The target is L-rhamnose mutarotase from Mannheimia succiniciproducens: MIRKGFVMQVNPDCHAEYKKRHDEIFPELVEELKSHGAHHYSIFLDKQRNLLFGYVEIENEQRWNDVAKTAACRKWWAFMRDVMPSNPDNSPVSQELEQVFYLD

The starting antibody Fv, with each chain numbered sequentially (H: heavy, L: light, target residues unprefixed): VH: QVQLVQSGAEVKKPGASVKVSCKASGYTFTDHRINWVRQAPRQGLEWMGMIGRFGDVIRYAQKFKDRVTMTRDTSTSTVYMELSSLRSEDTAVYYCARDDHTKIPGDALGYWGQGTLVTVSS VL: DIVMTQTPLSLSVTPGQPASISCRSSESIEDIQGNSLLYWYLHKPGQPPQLLIYLASNRLSGVPDRFSGSGSGTDFTLKISRVEAEDVGVYYCMQSFDTRATFGGGTKVEIK

Predicted complex (target, then binder):
Amino acid sequence: MIRKGFVMQVNPDCHAEYKKRHDEIFPELVEELKSHGAHHYSIFLDKQRNLLFGYVEIENEQRWNDVAKTAACRKWWAFMRDVMPSNPDNSPVSQELEQVFYLD
Amino acid sequence: QVQLVQSGAEVKKPGASVKVSCKASGYTFTDHRINWVRQAPRQGLEWMGMIGRFGDVIRYAQKFKDRVTMTRDTSTSTVYMELSSLRSEDTAVYYCARDDHTKIPGDALGYWGQGTLVTVSS
Amino acid sequence: DIVMTQTPLSLSVTPGQPASISCRSSESIEDIQGNSLLYWYLHKPGQPPQLLIYLASNRLSGVPDRFSGSGSGTDFTLKISRVEAEDVGVYYCMQSFDTRATFGGGTKVEIK
């Protein structure tokens, strides 16, 4: 299992909307994430800094990267574009984080 | 070709309202946000607000939040900006502007309407 | 709100000579990837504003290479290496950090 940490941003006035949309996440996106080997996926909000900290455990890098090619993920990204900073392909503006500690 | 065509010039009295339209063509209307920017005589550009792709996310500049309403109509590919309780200092050219998201990172305003002159005089 | 301060207010330039315009933000406008969310526009009389530079330093396709942008964080510069008659107008910097736009006060460029 590979452990991934990343940081994204949420628009300042969109904290509640971000959470609401994830509470109602597209079922087809959940299926793609699970079938591509994603586990223990959590996103945490820093309200003061408008930062989102993601953590996910993945079975391998290629299958994880292939989620981005799915229609479900592309549809979800387009849906989320107005509540968070995003790239031209609608993916979230993000930065991968280095793991500096792990306790089994 | 992306085009934003705005409604014609308007003359209003103080206290009235004005509704400026911005008809979009040449792209998928619901793929992009629309911003409104104005320029008063001998002044700089001033951002008024933004309406999101589906009209459910809207953001107004603090200065205008109590007087401006932005809406969009997907069936006519048209965005509207209504400014109420007009004052003489609201005399300006009003622009609608579309983001260039699919080609340019960030929230650049890459496509602009021709502008609508609103004159407020007693 | 993030305040954008432009200097100078105006420039009168001999044709073919360089011009330099400064823009300063009241706080950092960098995203989490280190991109400065800064844009330069040219506003000519009778026309809508025209985007020239995005993310501080990237020329939009079709913009002449005599235009260059630089800077990061809070201090930014637009340079025109050789001013031509078609470059006359008012230049604005704009930031879009936190999904709220603010424009600088503008710099009028004229040919003398």

All structures and outcomes here are computed predictions, plausible but unconfirmed by measurement.

Does H:p.Asp31Gln + H:p.His101Tyr compromise predicted binding relative to the starting design? No, it roughly matches it. H:Gln31 loses the backbone hydrogen bond to Arg81. H:Tyr101 still rests against Arg81 and Pro88 but lacks histidine's hydrogen bonds to Asn90 and the Asn87 backbone. New contacts elsewhere, including H:Phe54 against Phe79, may compensate. The start remains the parent, meaning the best design so far.

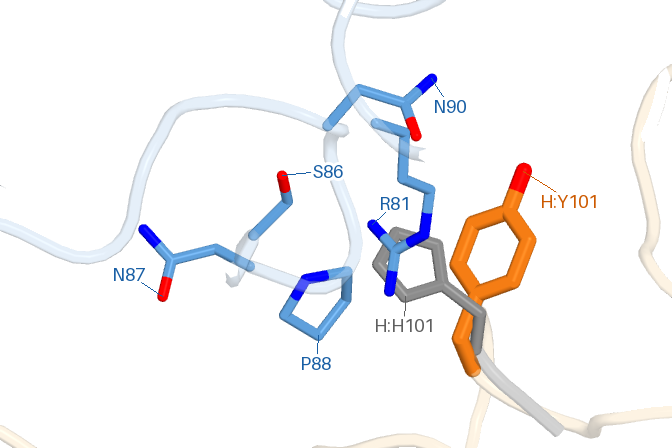
H:p.His101Tyr, with the old side chain gray, the new one orange, and target residues Arg81, Ser86, Asn87, Pro88 and Asn90 blue. These views use one predicted model apiece and draw its polar contacts as dashes; some don't hold up in repeat predictions, and the text doesn't count them.

Might the H:p.Thr102Lys + L:p.Asn35Arg mutant be expected to bind more poorly? No; it should bind better. H:Lys102 only grazes Pro88, as threonine did, while L:Arg35 just reaches Asn87 and Val93 from a position that had no steady contact. Such light touches explain little, and neither change can be credited alone. Both pass into the new parent.

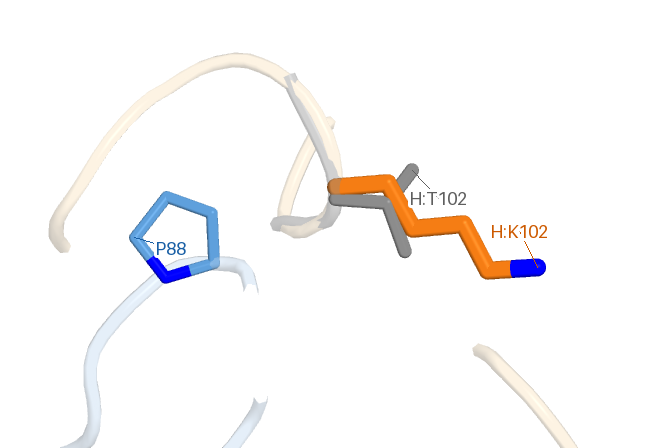
H:p.Thr102Lys beside target Pro88.

Would H:p.Phe54His + H:p.His101Ser likely compromise the binder's hold on the target? Yes, the hold would probably loosen. H:His54 merely brushes Asp82, like the phenylalanine before it. H:Ser101 hydrogen-bonds to Arg81 but gives up the ring's contacts along the loop from Ser86 to Asn90. Serine may be too small to span that surface, though the paired changes prevent a firm attribution.

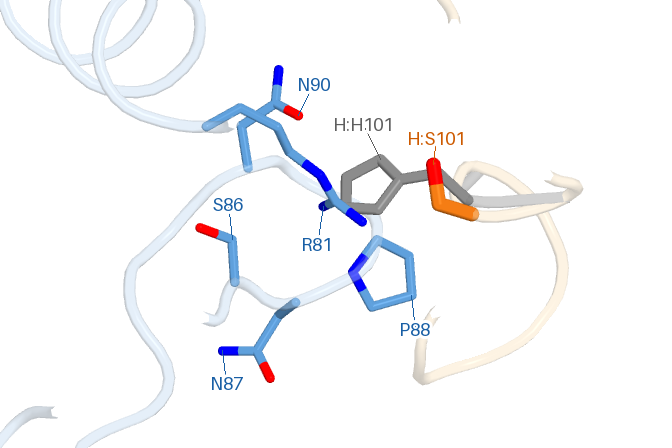
H:p.His101Ser with target Arg81, Ser86, Asn87, Pro88 and Asn90.

Does H:p.Val57His compromise binding relative to the parent? Yes, it is predicted to. Histidine lies against Asp82 as valine did and adds a hydrogen bond to Arg21. However, Asp82 loses its salt bridge with H:Arg33 and its hydrogen bond to the H:Arg53 backbone. The larger side chain in CDR-H2 seems to cost its neighbours more than it contributes.

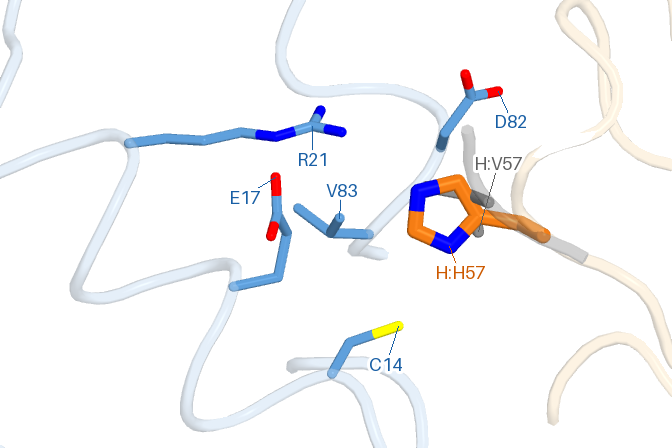
H:p.Val57His among target Glu17, Arg21, Asp82 and Val83.

Might the H:p.Arg53Glu mutant be expected to bind more poorly? Yes, much poorer binding is expected. H:Arg53 lies along Ala78, Arg81 and Asp82 and hydrogen-bonds to the Ala78 backbone. Glutamate gains a salt bridge with Arg81 but abandons Ala78 and puts negative charge beside Asp82, which loses its bridge to H:Arg33. Satisfying Asp82 appears to matter more here than pairing with Arg81.

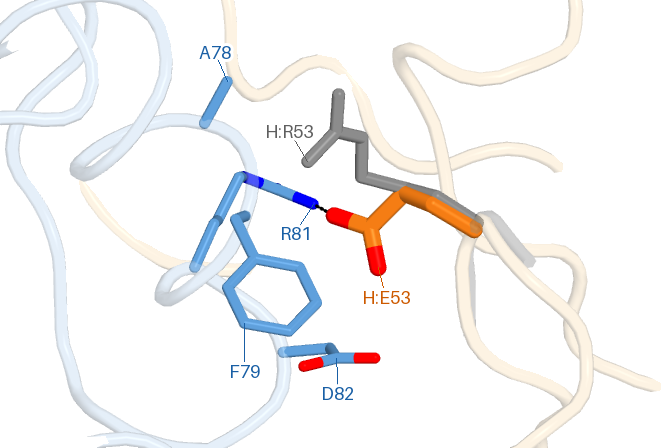
H:p.Arg53Glu facing target Ala78, Phe79, Arg81 and Asp82.

Would L:p.Asp98Leu likely compromise the hold on the target? Unlikely; the hold would probably tighten greatly. Aspartate at this CDR-L3 position meets only Pro12, whereas leucine also nestles against Gln9 and Asn50, and neighbouring L:Thr99 gains a hydrogen bond to Asn11. Even polar residues offer carbon surfaces, and leucine plausibly covers them without the cost of burying a charge. This mutant becomes the parent.

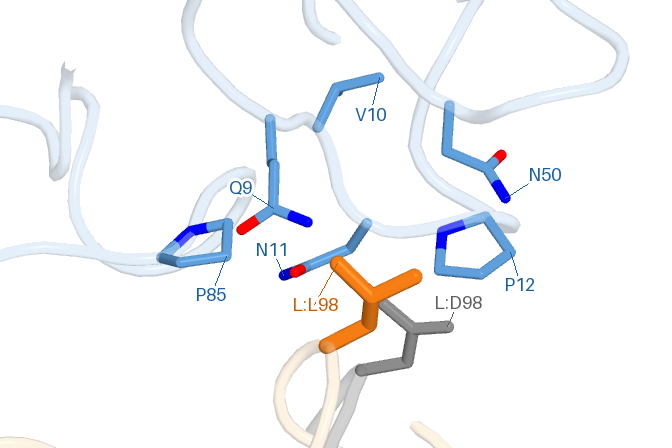
L:p.Asp98Leu with target Gln9, Asn11, Pro12 and Asn50.

Does H:p.Arg33Tyr + H:p.Val57Arg compromise binding relative to the parent? Yes, predicted binding falls. H:Tyr33 leans on Arg81 and Asp82 but cannot keep arginine's salt bridge to the latter. H:Arg57 leaves Asp82 for Cys14 and a salt bridge with Glu17, bringing positive charge near Arg21, which loses its pairing with H:Asp56. Either change could be responsible, and neither is kept.

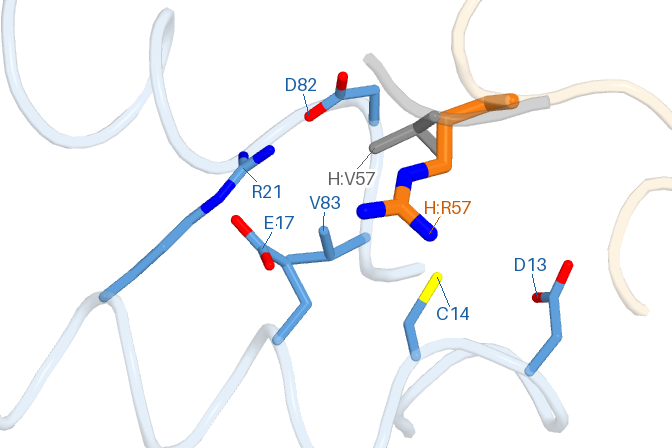
H:p.Val57Arg among target Cys14, Glu17, Arg21 and Asp82.

Might the H:p.His101Asp + L:p.Ile32Asn mutant be expected to bind more poorly? Yes, far poorer binding is expected. In the parent, H:His101 engages the loop around Pro88, and L:Ile32 covers the strand residues Val7, Met8, Gln9, Val93 and Ser94. The mutant cannot be placed reliably on the target, so its contacts are unknown. Removing both the ring and the hydrophobic side chain may undermine both patches at once.

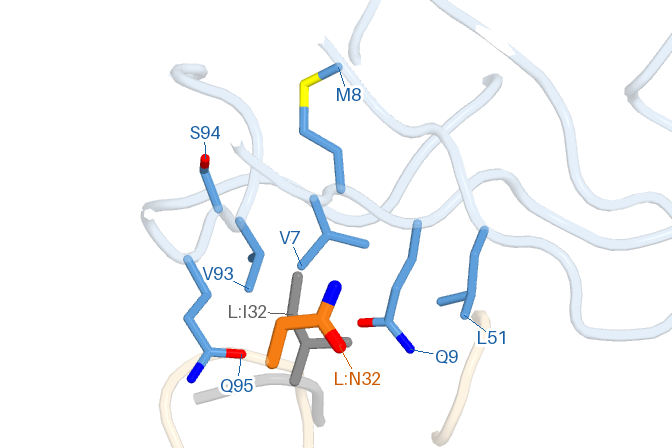
L:p.Ile32Asn with target Val7, Met8, Gln9, Val93 and Ser94.

Would H:p.Ile58Thr likely compromise the binder's hold? Unlikely; the hold probably stays about the same. Isoleucine makes no lasting contact with the target, and threonine only skims Asp13. A position so peripheral presumably has little to gain or lose from a hydroxyl group, and the parent stands.

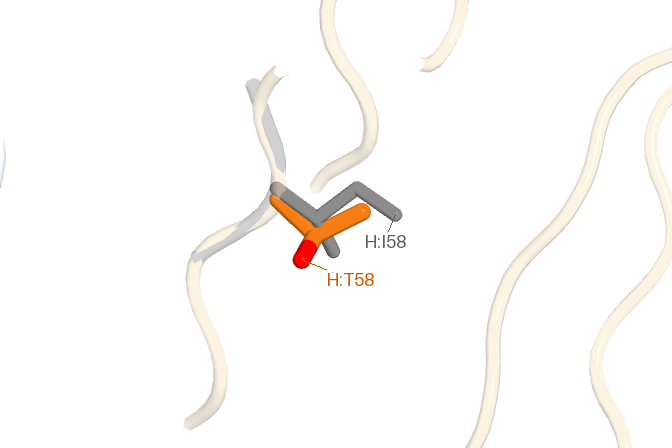
H:p.Ile58Thr, with no target residue near enough to be drawn.

Does L:p.Asp31Phe compromise binding relative to the parent? Yes, severely, according to the prediction. Aspartate sits at the fringe of Gln9 and Val93, while phenylalanine settles onto Pro85 and Val93. Meanwhile L:Leu98 loses Gln9 and Asn50, and the hydrogen bond from L:Thr99 to Asn11 disappears. The bulky ring may win its own contacts by unseating the leucine.

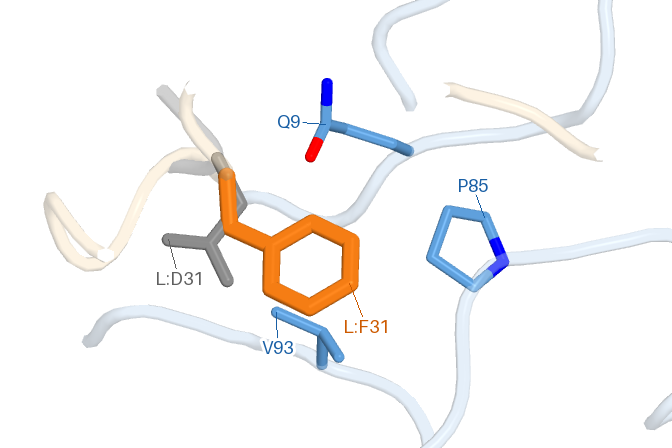
L:p.Asp31Phe beside target Gln9, Pro85 and Val93.

Might the H:p.Arg59Met mutant be expected to bind more poorly? No; binding should be similar. Methionine preserves arginine's contact with Asn11 but forfeits the salt bridge to Asp13. That bridge seems to add little, as is common where water competes for the charges. The parent keeps its arginine.

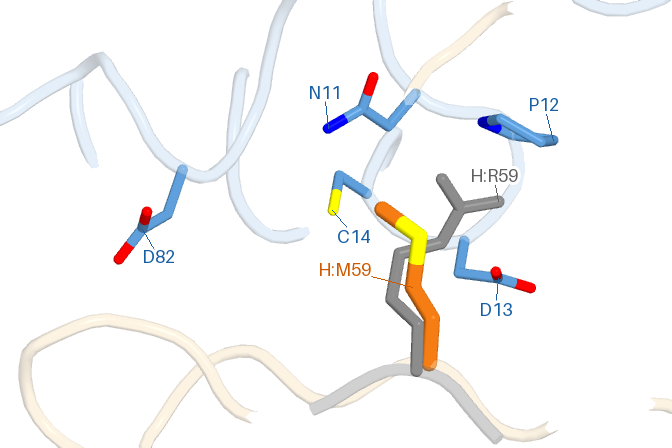
H:p.Arg59Met near target Asn11, Pro12, Asp13 and Asp82.

Would L:p.Leu98Gln likely compromise the hold on the target? Yes, a weaker hold is likely. Glutamine retains Pro12 but lets go of Gln9 and Asn50, leaving the same footprint that aspartate had. Since glutamine is uncharged and close to leucine in size, leucine's advantage probably lies in its branched, nonpolar surface as well as its lack of charge.

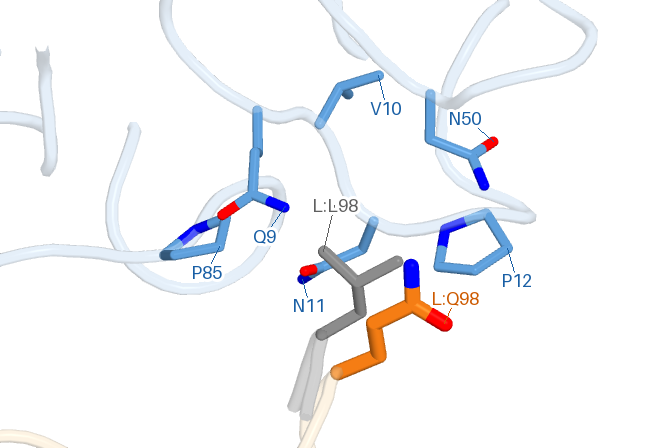
L:p.Leu98Gln with target Gln9, Asn11, Pro12 and Asn50.

Does H:p.His101Phe compromise binding relative to the parent? Yes, modelled binding weakens. Phenylalanine stays against Arg81 and Pro88 but loses Ser86 and the hydrogen bonds to Asn87 and Asn90. This suggests that a polar ring suits the site. Those particular bonds may not be essential, though: tyrosine also lacked them and fared about as well as histidine, albeit in an earlier parent and alongside another change.

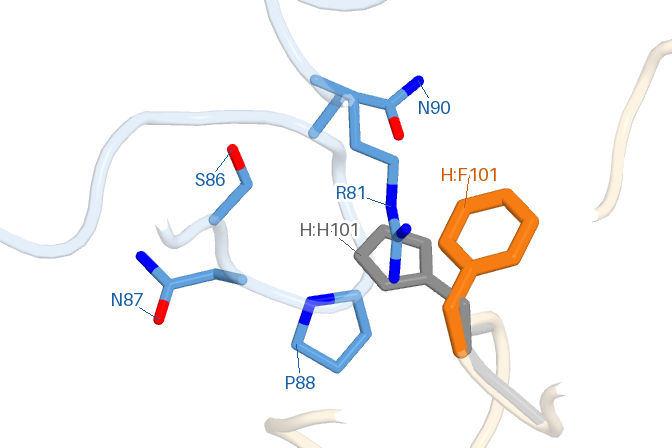
H:p.His101Phe facing target Arg81, Ser86, Asn87, Pro88 and Asn90.

Might the H:p.Arg53Lys mutant be expected to bind more poorly? No; it should bind about as well. Lysine preserves the hydrogen bond to the Ala78 backbone, the contacts with Arg81 and Asp82, and the bond from its own backbone to Asp82. Set beside the glutamate result, this points to a preference for a long, positive side chain. The parent is unchanged.

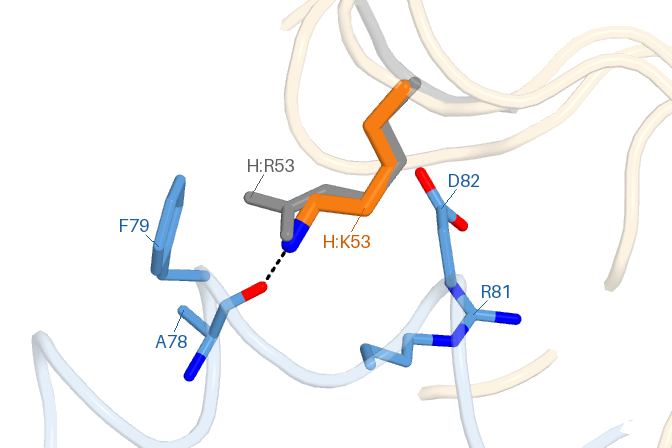
H:p.Arg53Lys alongside target Ala78, Phe79, Arg81 and Asp82.

Would L:p.Thr99Gly likely compromise the binder's hold? Unlikely; the hold would probably tighten slightly. Glycine gives up threonine's hydrogen bond to Asn11 and retains only a glancing contact there, so the contacts do not explain the gain. Extra backbone freedom next to L:Leu98 is one possibility. The change is kept.

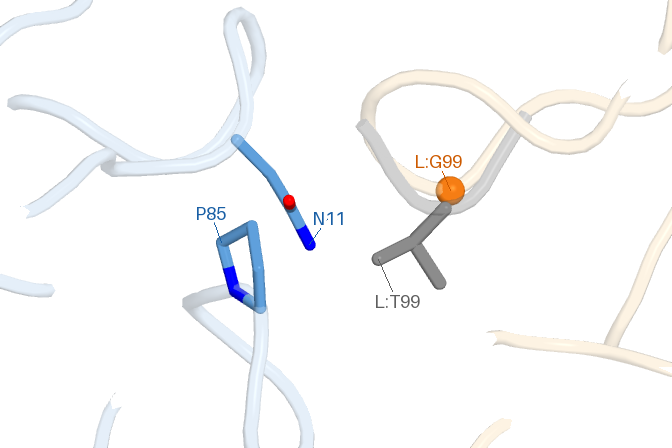
L:p.Thr99Gly near target Asn11 and Pro85.

The best design overall carries H:p.Thr102Lys + L:p.Asn35Arg + L:p.Asp98Leu + L:p.Thr99Gly, has a confidently modelled interface, and is predicted to bind far better than the start: VH: QVQLVQSGAEVKKPGASVKVSCKASGYTFTDHRINWVRQAPRQGLEWMGMIGRFGDVIRYAQKFKDRVTMTRDTSTSTVYMELSSLRSEDTAVYYCARDDHKKIPGDALGYWGQGTLVTVSS VL: DIVMTQTPLSLSVTPGQPASISCRSSESIEDIQGRSLLYWYLHKPGQPPQLLIYLASNRLSGVPDRFSGSGSGTDFTLKISRVEAEDVGVYYCMQSFLGRATFGGGTKVEIK

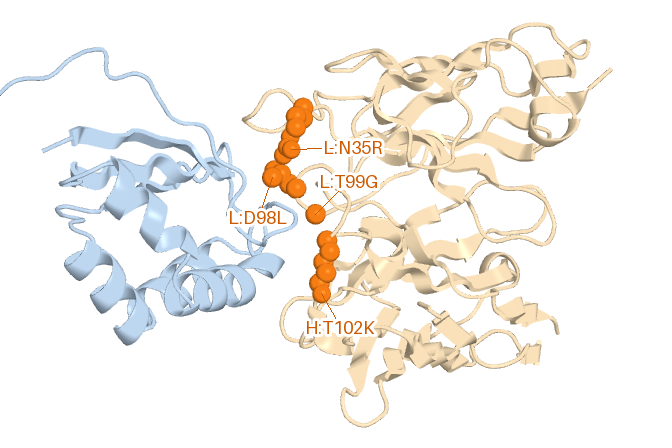
The whole final complex, with the target pale blue, the binder pale orange, and side chains that differ from the start as orange spheres.

What, then, does this target want from a binder? On the light chain, the predictions favor nonpolar L:Leu98 against Gln9, Pro12 and Asn50, with a slight preference for glycine next door. Hydrophobic L:Ile32 probably supports the strand contact, although it is never changed alone. Likewise, H:Lys102 and L:Arg35 are favored as a pair, with their separate contributions unknown.

On the heavy chain, the predictions favor an undisturbed network around Arg81 and Asp82: arginine or lysine at H:53, compact valine at H:57, and H:Arg33 bridging to Asp82. A polar ring such as histidine suits H:101, facing Arg81 and the loop around Pro88, while H:58 and H:59 appear more tolerant.

The predictions disfavor negative charge at H:53, larger side chains at H:57, phenylalanine at H:101 or L:31, and polar residues at L:98. A new hydrogen bond, salt bridge or aromatic contact has to be weighed against what its neighbours lose.